Scientist: The target is Stage III sporulation protein AB from Gemmiger, possibly a single domain of it: MSGGVLRLAGALLALSAGYGWGTARVEQARRHTQALDEMGRVLDFIRAAILYREMDSAEILHQLRAQMPLAWLCESGDALCTVHPPTVLPPCQYAVFAECFAGLGRCGTRETVRRLDYCLARCAEFRACAGREEEKAKKLYRQAGLCLGALAVLFLL

The starting nanobody, numbered sequentially along its chain, is: DVQLVESGGGVVQPGGSLRLSCVASGYTVSRLAMGWYRQAPGKEREKVAHIFIFGIIFYADSAKGRFTISRDESKNTVYLQMNSLRPEDTAAYYCRAEDYATGSDYWGQGTLVTVSS

This is the structural model for those sequences.
């Protein structure tokens, strides 16, 4: 039977797998960057609500969920202190934000804003690093996935 | 160290428009919370608009619907587009930047906006 047809089918599958692998790695980096952007916007909103709108924590959470219906935010409990960060975040980043939310409502307004400022500064640092890694992933993994697929095709021929 | 340079002030008739610019050097605007304040003669400095580091925006009630704050990270610049200007908007406008990590505040020298016939 024709081995050329089987080799061609195998080559197309290898190229598809290589491209798919590279695309999946880039998408993973994009989801991490997106989660940090979402976290930053949530923390920005809470800070603005405390400083400029004098909102209580229940009203803040209600309006936050209305304006940013993020899955990880909407699945949390009924108080800001019970909000859990998205699990896509690495453990070290997750811990920073989890401790930030757990501490809300335990201290006065001035200390709460200081805590938010620290977490926002950390979030900005994490976001800058994740953005650079996302750009590297776009170049490296997409090209590497195609190269691996192309090499597999060459060996099948 | 952060340096802020405002520009775009001037004299304009009521109902006119101006666009203020604040160029930051020594730091990227994407890592600073930045905003605009104004001070009319004999009055206290008041907040006009503020853009937070992840893009949440605040406007004072006097600015809502007429003023727009925006950021161009590639030019390291924050803008205030002021439309439908009124004589009571006459003031010195100041750019402010906050660095949350250090707690530092930075102020520009200000740009004068005059709204008169």
């Amino acid at each position: 039977m024709s081995g050329g047809v089987l080799r061609l089918a195998g080559a197309l599958l290898a190229l598809s797998a290589g491209y798919g692998w590279g695309t999946a790695r880039v998408e993973q980096a994009r989801r991490h960057t997106q989660a940090l952007d979402e976290m930053g916007r949530v923390l920005d909103f809470i800070r603005a609500a405390i400083l400029y709108r004098e909102m209580d924590s229940a009203e803040i959470l209600h309006q936050l969920r209305a304006q940013m219906p993020l899955a990880w935010l909407c699945e949390s409990g009924d108080a800001l202190c019970t909000v859990h960060p998205p699990t896509v975040l690495p453990p070290c980043q997750y811990a920073v934000f989890a401790e930030c939310f757990a501490g809300l409502g335990r201290c006065g307004t001035r200390e709460t804003v200081r805590r938010l400022d620290y977490c926002l500064a950390r979030c900005a640092e994490f976001r800058a690093c994740a953005g650079r890694e996302e750009e590297k992933a776009k170049k490296l993994y997409r090209q590497a996935g195609l190269c691996l697929g192309a090499l597999a095709v060459l060996f099948l021929l | 160290d952060v340096q802020l340079v405002e520009s775009g002030g001037g004299v304009v008739q009521p109902g006119g428009s101006l666009r203020l610019s604040c160029v930051a050097s020594g730091y990227t605007v994407s890592r600073l919370a930045m905003g605009w304040y104004r001070q009319a003669p004999g009055k206290e400095r008041e907040k006009v608009a503020h853009i937070f580091i992840f893009g949440i925006i605040f406007y004072a009630d006097s600015a809502k619907g007429r003023f727009t704050i925006s950021r161009d990270e590639s030019k390291n610049t924050v803008y205030l587009q002021m439309n439908s200007l009124r004589p009571e908007d006459t003031a010195a406008y100041y750019c402010r930047a906050e660095d949350y990590a250090t707690g530092s505040d930075y102020w520009g020298q200000g740009t004068l906006v005059t709204v008169s016939s």

Colleague: Every structure and binding effect here is a computed prediction, not a measurement.

Scientist: The first round gives the nanobody Ala33Ser, Ile53Asn and Phe54Tyr. What do the original residues touch?

Colleague: Ala33 has no consistent contact. In CDR2, Ile53 rests on target Leu120, Phe54 lies against target Gly40, Arg41, Asp44, Leu120, Cys123 and Ala124, and both backbones hydrogen-bond to Asp44. The combination is predicted to be strongly deleterious, leaving no reliable binding arrangement. Added polarity may disturb this packing, but no single mutation can be blamed.

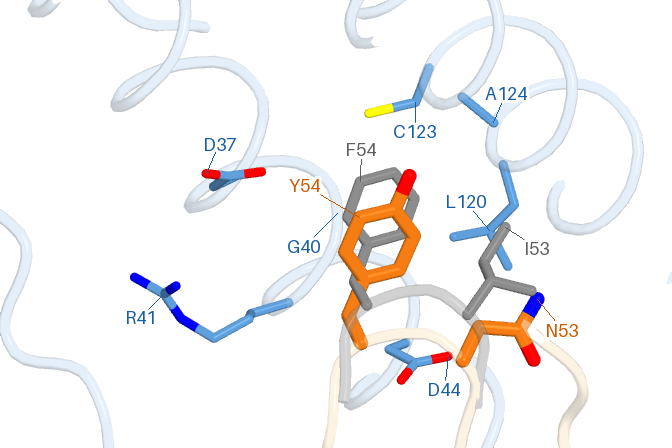
Phe54Tyr and Ile53Asn near target Arg41, Asp44 and Leu120, with old side chains gray, new ones orange and target residues blue. Each close-up shows one of several predicted models, with close polar atoms joined by dashes; a bond that most other predictions lack is treated as absent in the text.

Scientist: What about His50Trp in the starting design?

Colleague: His50 only grazes target Tyr52. The variant ranks lower. Tryptophan finds no lasting contact, so its bulk seems to buy nothing, though such a faint lost contact hardly explains the drop.

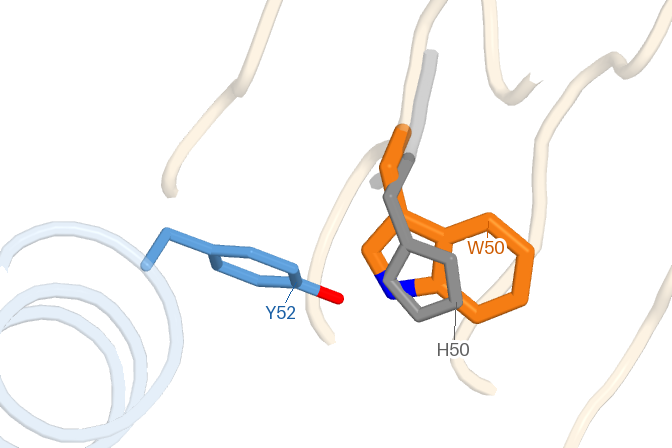
His50Trp beside target Tyr52.

Scientist: Suppose Ile53Asn and Phe54Tyr come with Arg31Lys instead?

Colleague: Arg31, in CDR1, has no regular partner, while the other two pack around target Leu120. Predicted affinity is far lower, and the placement is uncertain. Suspicion falls on the pair shared with round one.

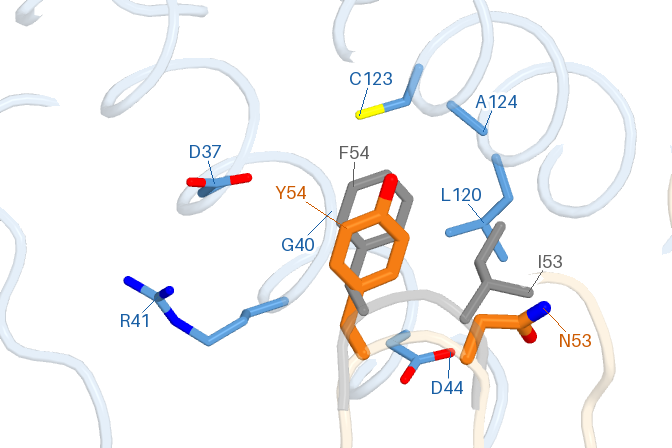
Phe54Tyr and Ile53Asn with target Gly40, Asp44, Leu120 and Ala124.

Scientist: And Phe54Pro alone?

Colleague: Phe54 spans the target surface from Gly40 to Ala124 and bonds to Asp44 through its backbone. The mutant is expected to be a much weaker binder, with no dependable pose. Proline lacks both the broad aromatic ring and a backbone NH, and either loss could matter.

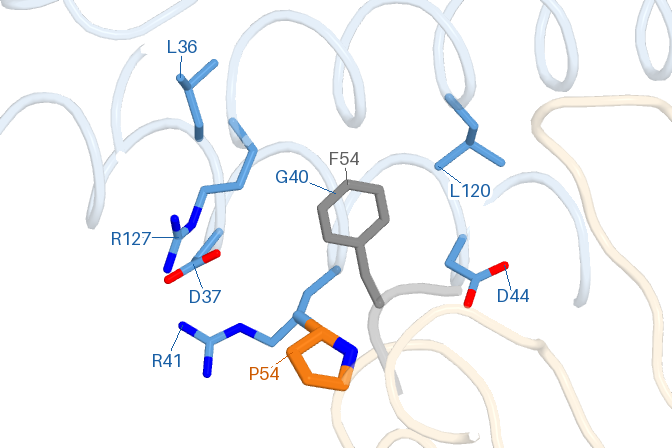
Phe54Pro near target Gly40, Arg41, Asp44 and Leu120.

Scientist: How do Phe52Val, Ile56Gln and Tyr100Trp fare together?

Colleague: Binder Phe52 contacts target Asp44, Ala48 and Tyr52, and Ile56 contacts Asp44 and Phe45. Tyr100, in CDR3, hydrogen-bonds to target Arg47 and lies against it, Asp117 and Leu120. This set ranks far lower and yields no trustworthy complex. Reduced CDR2 packing or crowding by tryptophan could be responsible.

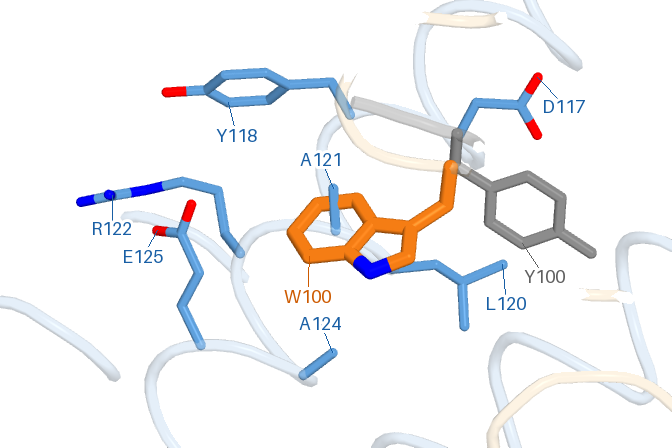
Tyr100Trp, laid onto the earlier design's pose, near target Asp117, Leu120 and Ala121.

Scientist: What happens with Ile53Lys, Ile56Trp and Phe58Trp?

Colleague: The originals touch target Asp44 and Leu120, Asp44 and Phe45, and Tyr52, respectively. The predicted effect is severely deleterious, with the docking unresolved. A charge beside Leu120 or the larger rings may fit poorly. The starting design remains the current lead.

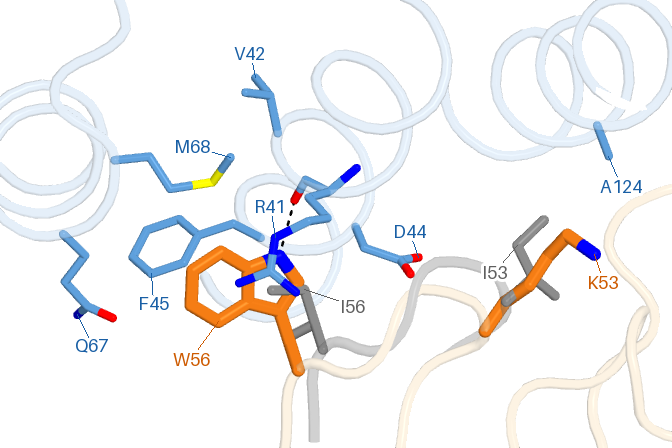
Ile56Trp and Ile53Lys near target Arg41, Asp44, Phe45 and Ala124.

Scientist: Next come Phe52His, Ile53Leu and Ile56Phe.

Colleague: The old residues all meet target Asp44, with Phe52 also reaching Ala48 and Tyr52, Ile53 reaching Leu120, and Ile56 reaching Phe45. This variant ranks higher and becomes the current lead.

His52 hydrogen-bonds to target Arg47 and Tyr52. Leu53 keeps the Leu120 contact but not the backbone bond. Phe56 covers target Asp44, Ala48 and Tyr52 and makes a backbone bond to Asp44. Elsewhere, binder Ser30 gains hydrogen bonds to target Glu125 and the Ala124 backbone, while binder Lys47 leaves target Tyr52 and Glu98 loses its salt bridge to target Arg47. Phe56 may take over the old ring's packing while His52 adds polar contacts, but this round cannot divide the credit.

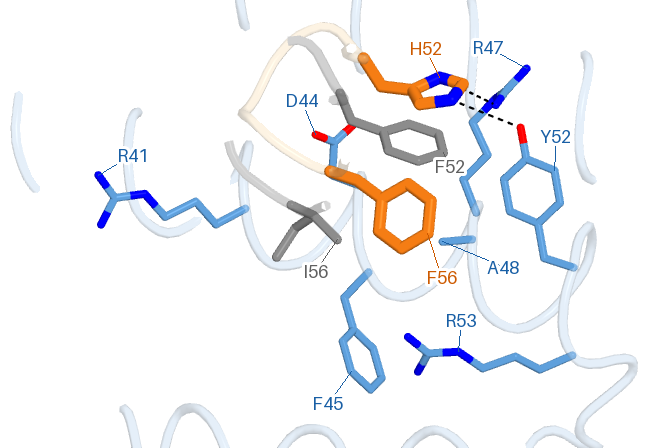
Ile56Phe and Phe52His among target Asp44, Arg47, Ala48 and Tyr52.

Scientist: On that lead, what does Tyr100Thr do?

Colleague: Tyr100 now leans on target Arg47, Asp117 and Leu120 without its earlier hydrogen bond. The mutation is predicted to be highly beneficial and is carried forward. Thr100 sits against Asp117 and hydrogen-bonds to its backbone. His52 trades its bond to target Tyr52 for one to Asp117, and settles against Asp44 and Arg47. Removing the large ring plausibly makes room for this polar network.

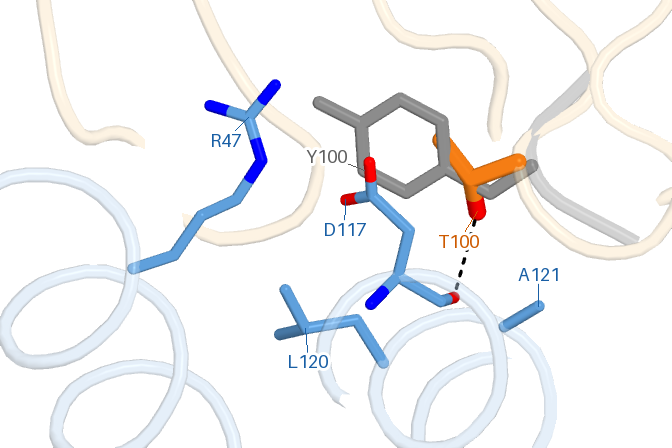
Tyr100Thr near target Arg47, Asp117, Leu120 and Ala121.

Scientist: How about His52Gln?

Colleague: His52 nestles against target Asp44 and Arg47 and hydrogen-bonds to Arg47 and Asp117. With glutamine, predicted affinity is much lower. Gln52 bonds to Arg47 and the Asp44 backbone, but the Asp117 link and the packing disappear, as do Ser30's bonds. Polarity alone seems insufficient without histidine's ring geometry.

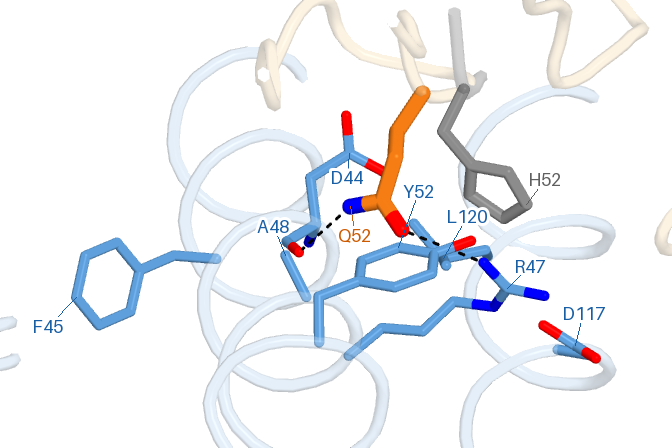
His52Gln with target Asp44, Arg47 and Asp117.

Scientist: And Leu53Phe in the current lead?

Colleague: Leu53 touches target Leu120. The variant ranks far lower, and no convincing pose emerges. Since isoleucine and leucine are both accommodated, the space probably suits a medium aliphatic side chain better than a rigid ring.

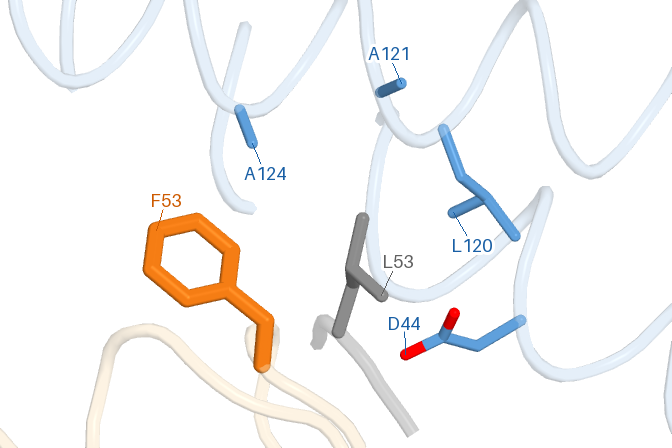
Leu53Phe near target Asp44, Leu120, Ala121 and Ala124.

Scientist: What does Gly55Gln change?

Colleague: Gly55 hydrogen-bonds to target Asp44 through its backbone. A considerably weaker binder is expected. Gln55 merely brushes Asp44, and Ser30 loses its side-chain bond to target Glu125. Glycine may permit a loop shape that presents the backbone to Asp44.

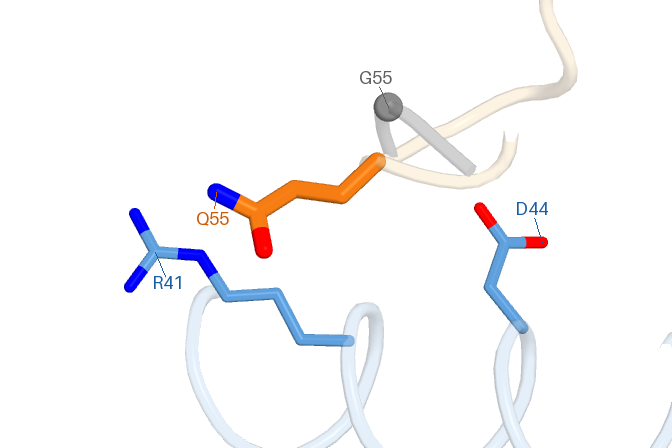
Gly55Gln beside target Arg41 and Asp44.

Scientist: Take Arg31Lys, Phe54Tyr and Phe56Ile together.

Colleague: Arg31 now rests on target Ala124, close to the like-charged Arg127. Phe54 holds its patch, which now includes Asp37. Phe56 lies on target Asp44 and Ala48, with a backbone bond to Asp44. The trio is predicted to be strongly deleterious, and its position on the target is unclear. Tyrosine's hydroxyl may fit badly, or isoleucine may cover too little of Ala48.

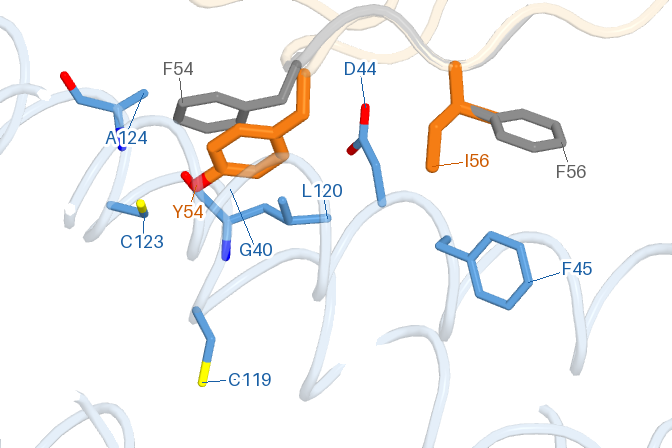
Phe54Tyr and Phe56Ile, laid onto the earlier design's pose, near target Gly40, Asp44, Phe45 and Leu120.

Scientist: What if Phe54Tyr accompanies Ser30Gly and Thr100Ser?

Colleague: Besides Phe54's patch, this involves Ser30's bonds to target Ala124 and Glu125, and Thr100's hold on Asp117. The design ranks much lower, without a credible pose. Every combination containing Phe54Tyr has fallen sharply, which implicates it, but losing Ser30's hydroxyl or Thr100's methyl could also contribute.

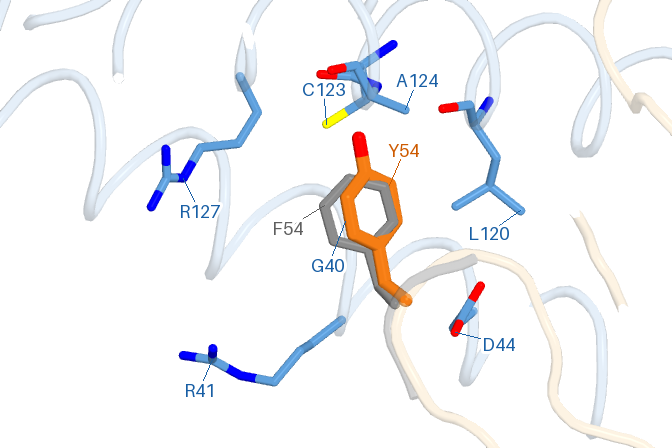
Phe54Tyr, laid onto the earlier design's pose, among target Gly40, Asp44, Leu120 and Cys123.

Scientist: And Ser30Arg by itself?

Colleague: Ser30 bonds to the target's Ala124 backbone, and to Glu125 through both side chain and backbone. Predicted affinity is lower. Arg30 forms a salt bridge with Glu125 but gives up serine's bonds. A long, flexible side chain probably anchors the loop less precisely.

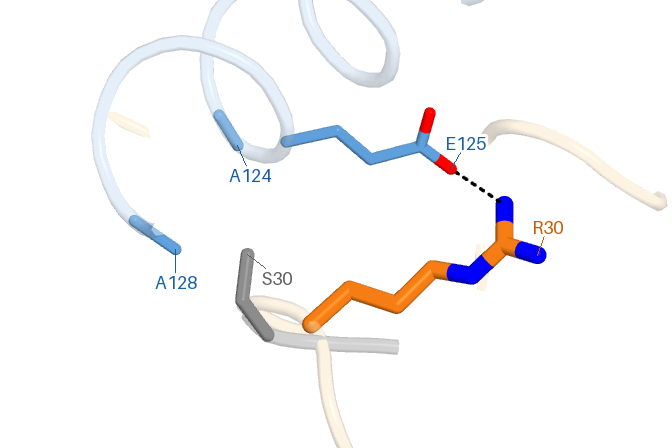
Ser30Arg near target Ala124, Glu125 and Ala128.

Scientist: What about Ala101Asp in CDR3?

Colleague: Ala101 lightly touches target Asp117, Tyr118 and Ala121. The mutation is predicted to be neutral, so the current lead keeps alanine. Asp101 contacts Ala121, makes a backbone bond to target Arg114 and forms a salt bridge with Arg122. The cost of stripping water from those charges may cancel the gain.

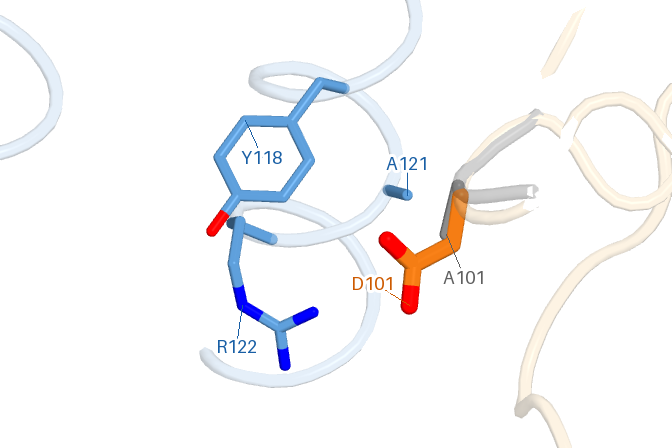
Ala101Asp with target Tyr118, Ala121 and Arg122.

Scientist: How does His52Phe, the starting residue, do in this background?

Colleague: His52 links target Arg47 and Asp117 while resting on Asp44. The reversion ranks far lower. The nanobody shifts, and Phe52 returns to target Asp44, Ala48 and Tyr52. The old contacts of binder Lys47 and Glu98 reappear, while Ser30's bonds vanish. Together with the glutamine result, this suggests that histidine's combination of ring and hydrogen bonding sets the pose.

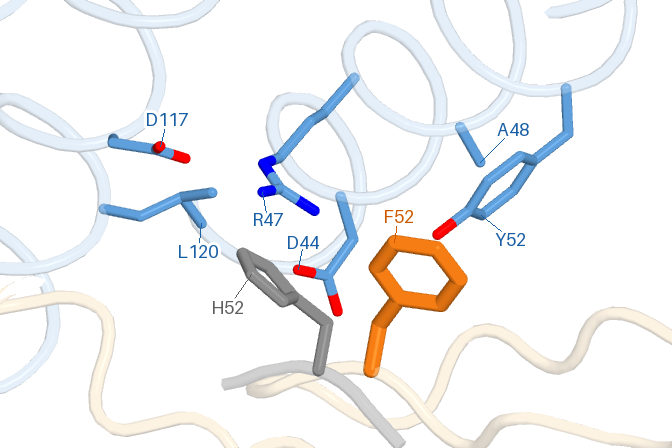
His52Phe among target Asp44, Arg47, Ala48, Tyr52 and Asp117.

Scientist: Which design is best overall?

Colleague: The round eight design, carrying Phe52His, Ile53Leu, Ile56Phe and Tyr100Thr. It is expected to be a far stronger binder than the start, and its interface is confidently modelled.

Its sequence is: DVQLVESGGGVVQPGGSLRLSCVASGYTVSRLAMGWYRQAPGKEREKVAHIHLFGFIFYADSAKGRFTISRDESKNTVYLQMNSLRPEDTAAYYCRAEDTATGSDYWGQGTLVTVSS

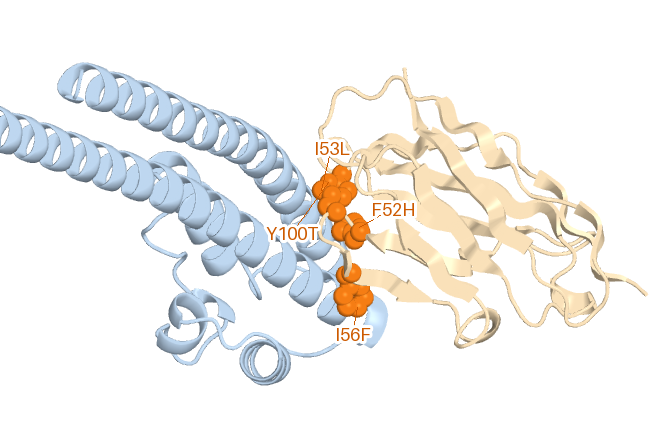
The final complex, with the target pale blue, the binder pale orange and side chains that differ from the start as orange spheres.

Scientist: So what does this target want from a binder?

Colleague: The predictions favor a CDR2 loop laid across the target's helices, with the backbone of Phe54, Gly55 and Phe56 bonding to target Asp44. They favor histidine at binder position 52, bridging target Arg47 and Asp117, a medium aliphatic residue at 53 against Leu120, phenylalanine at 54 and glycine at 55. Phe56 covers target Ala48, while Phe58 and framework Lys47 meet target Tyr52, though none of these is tested alone. On the flanks, small hydroxyl-bearing residues are preferred: Ser30 for target Ala124 and Glu125, and Thr100 for Asp117.

They disfavor tryptophan at 50, glutamine or phenylalanine at 52, phenylalanine at 53, proline and probably tyrosine at 54, glutamine at 55 and tyrosine's bulk at 100. New salt bridges from 30 or 101 bring no predicted gain, so close fit and well-placed hydrogen bonds appear to matter more than added charge.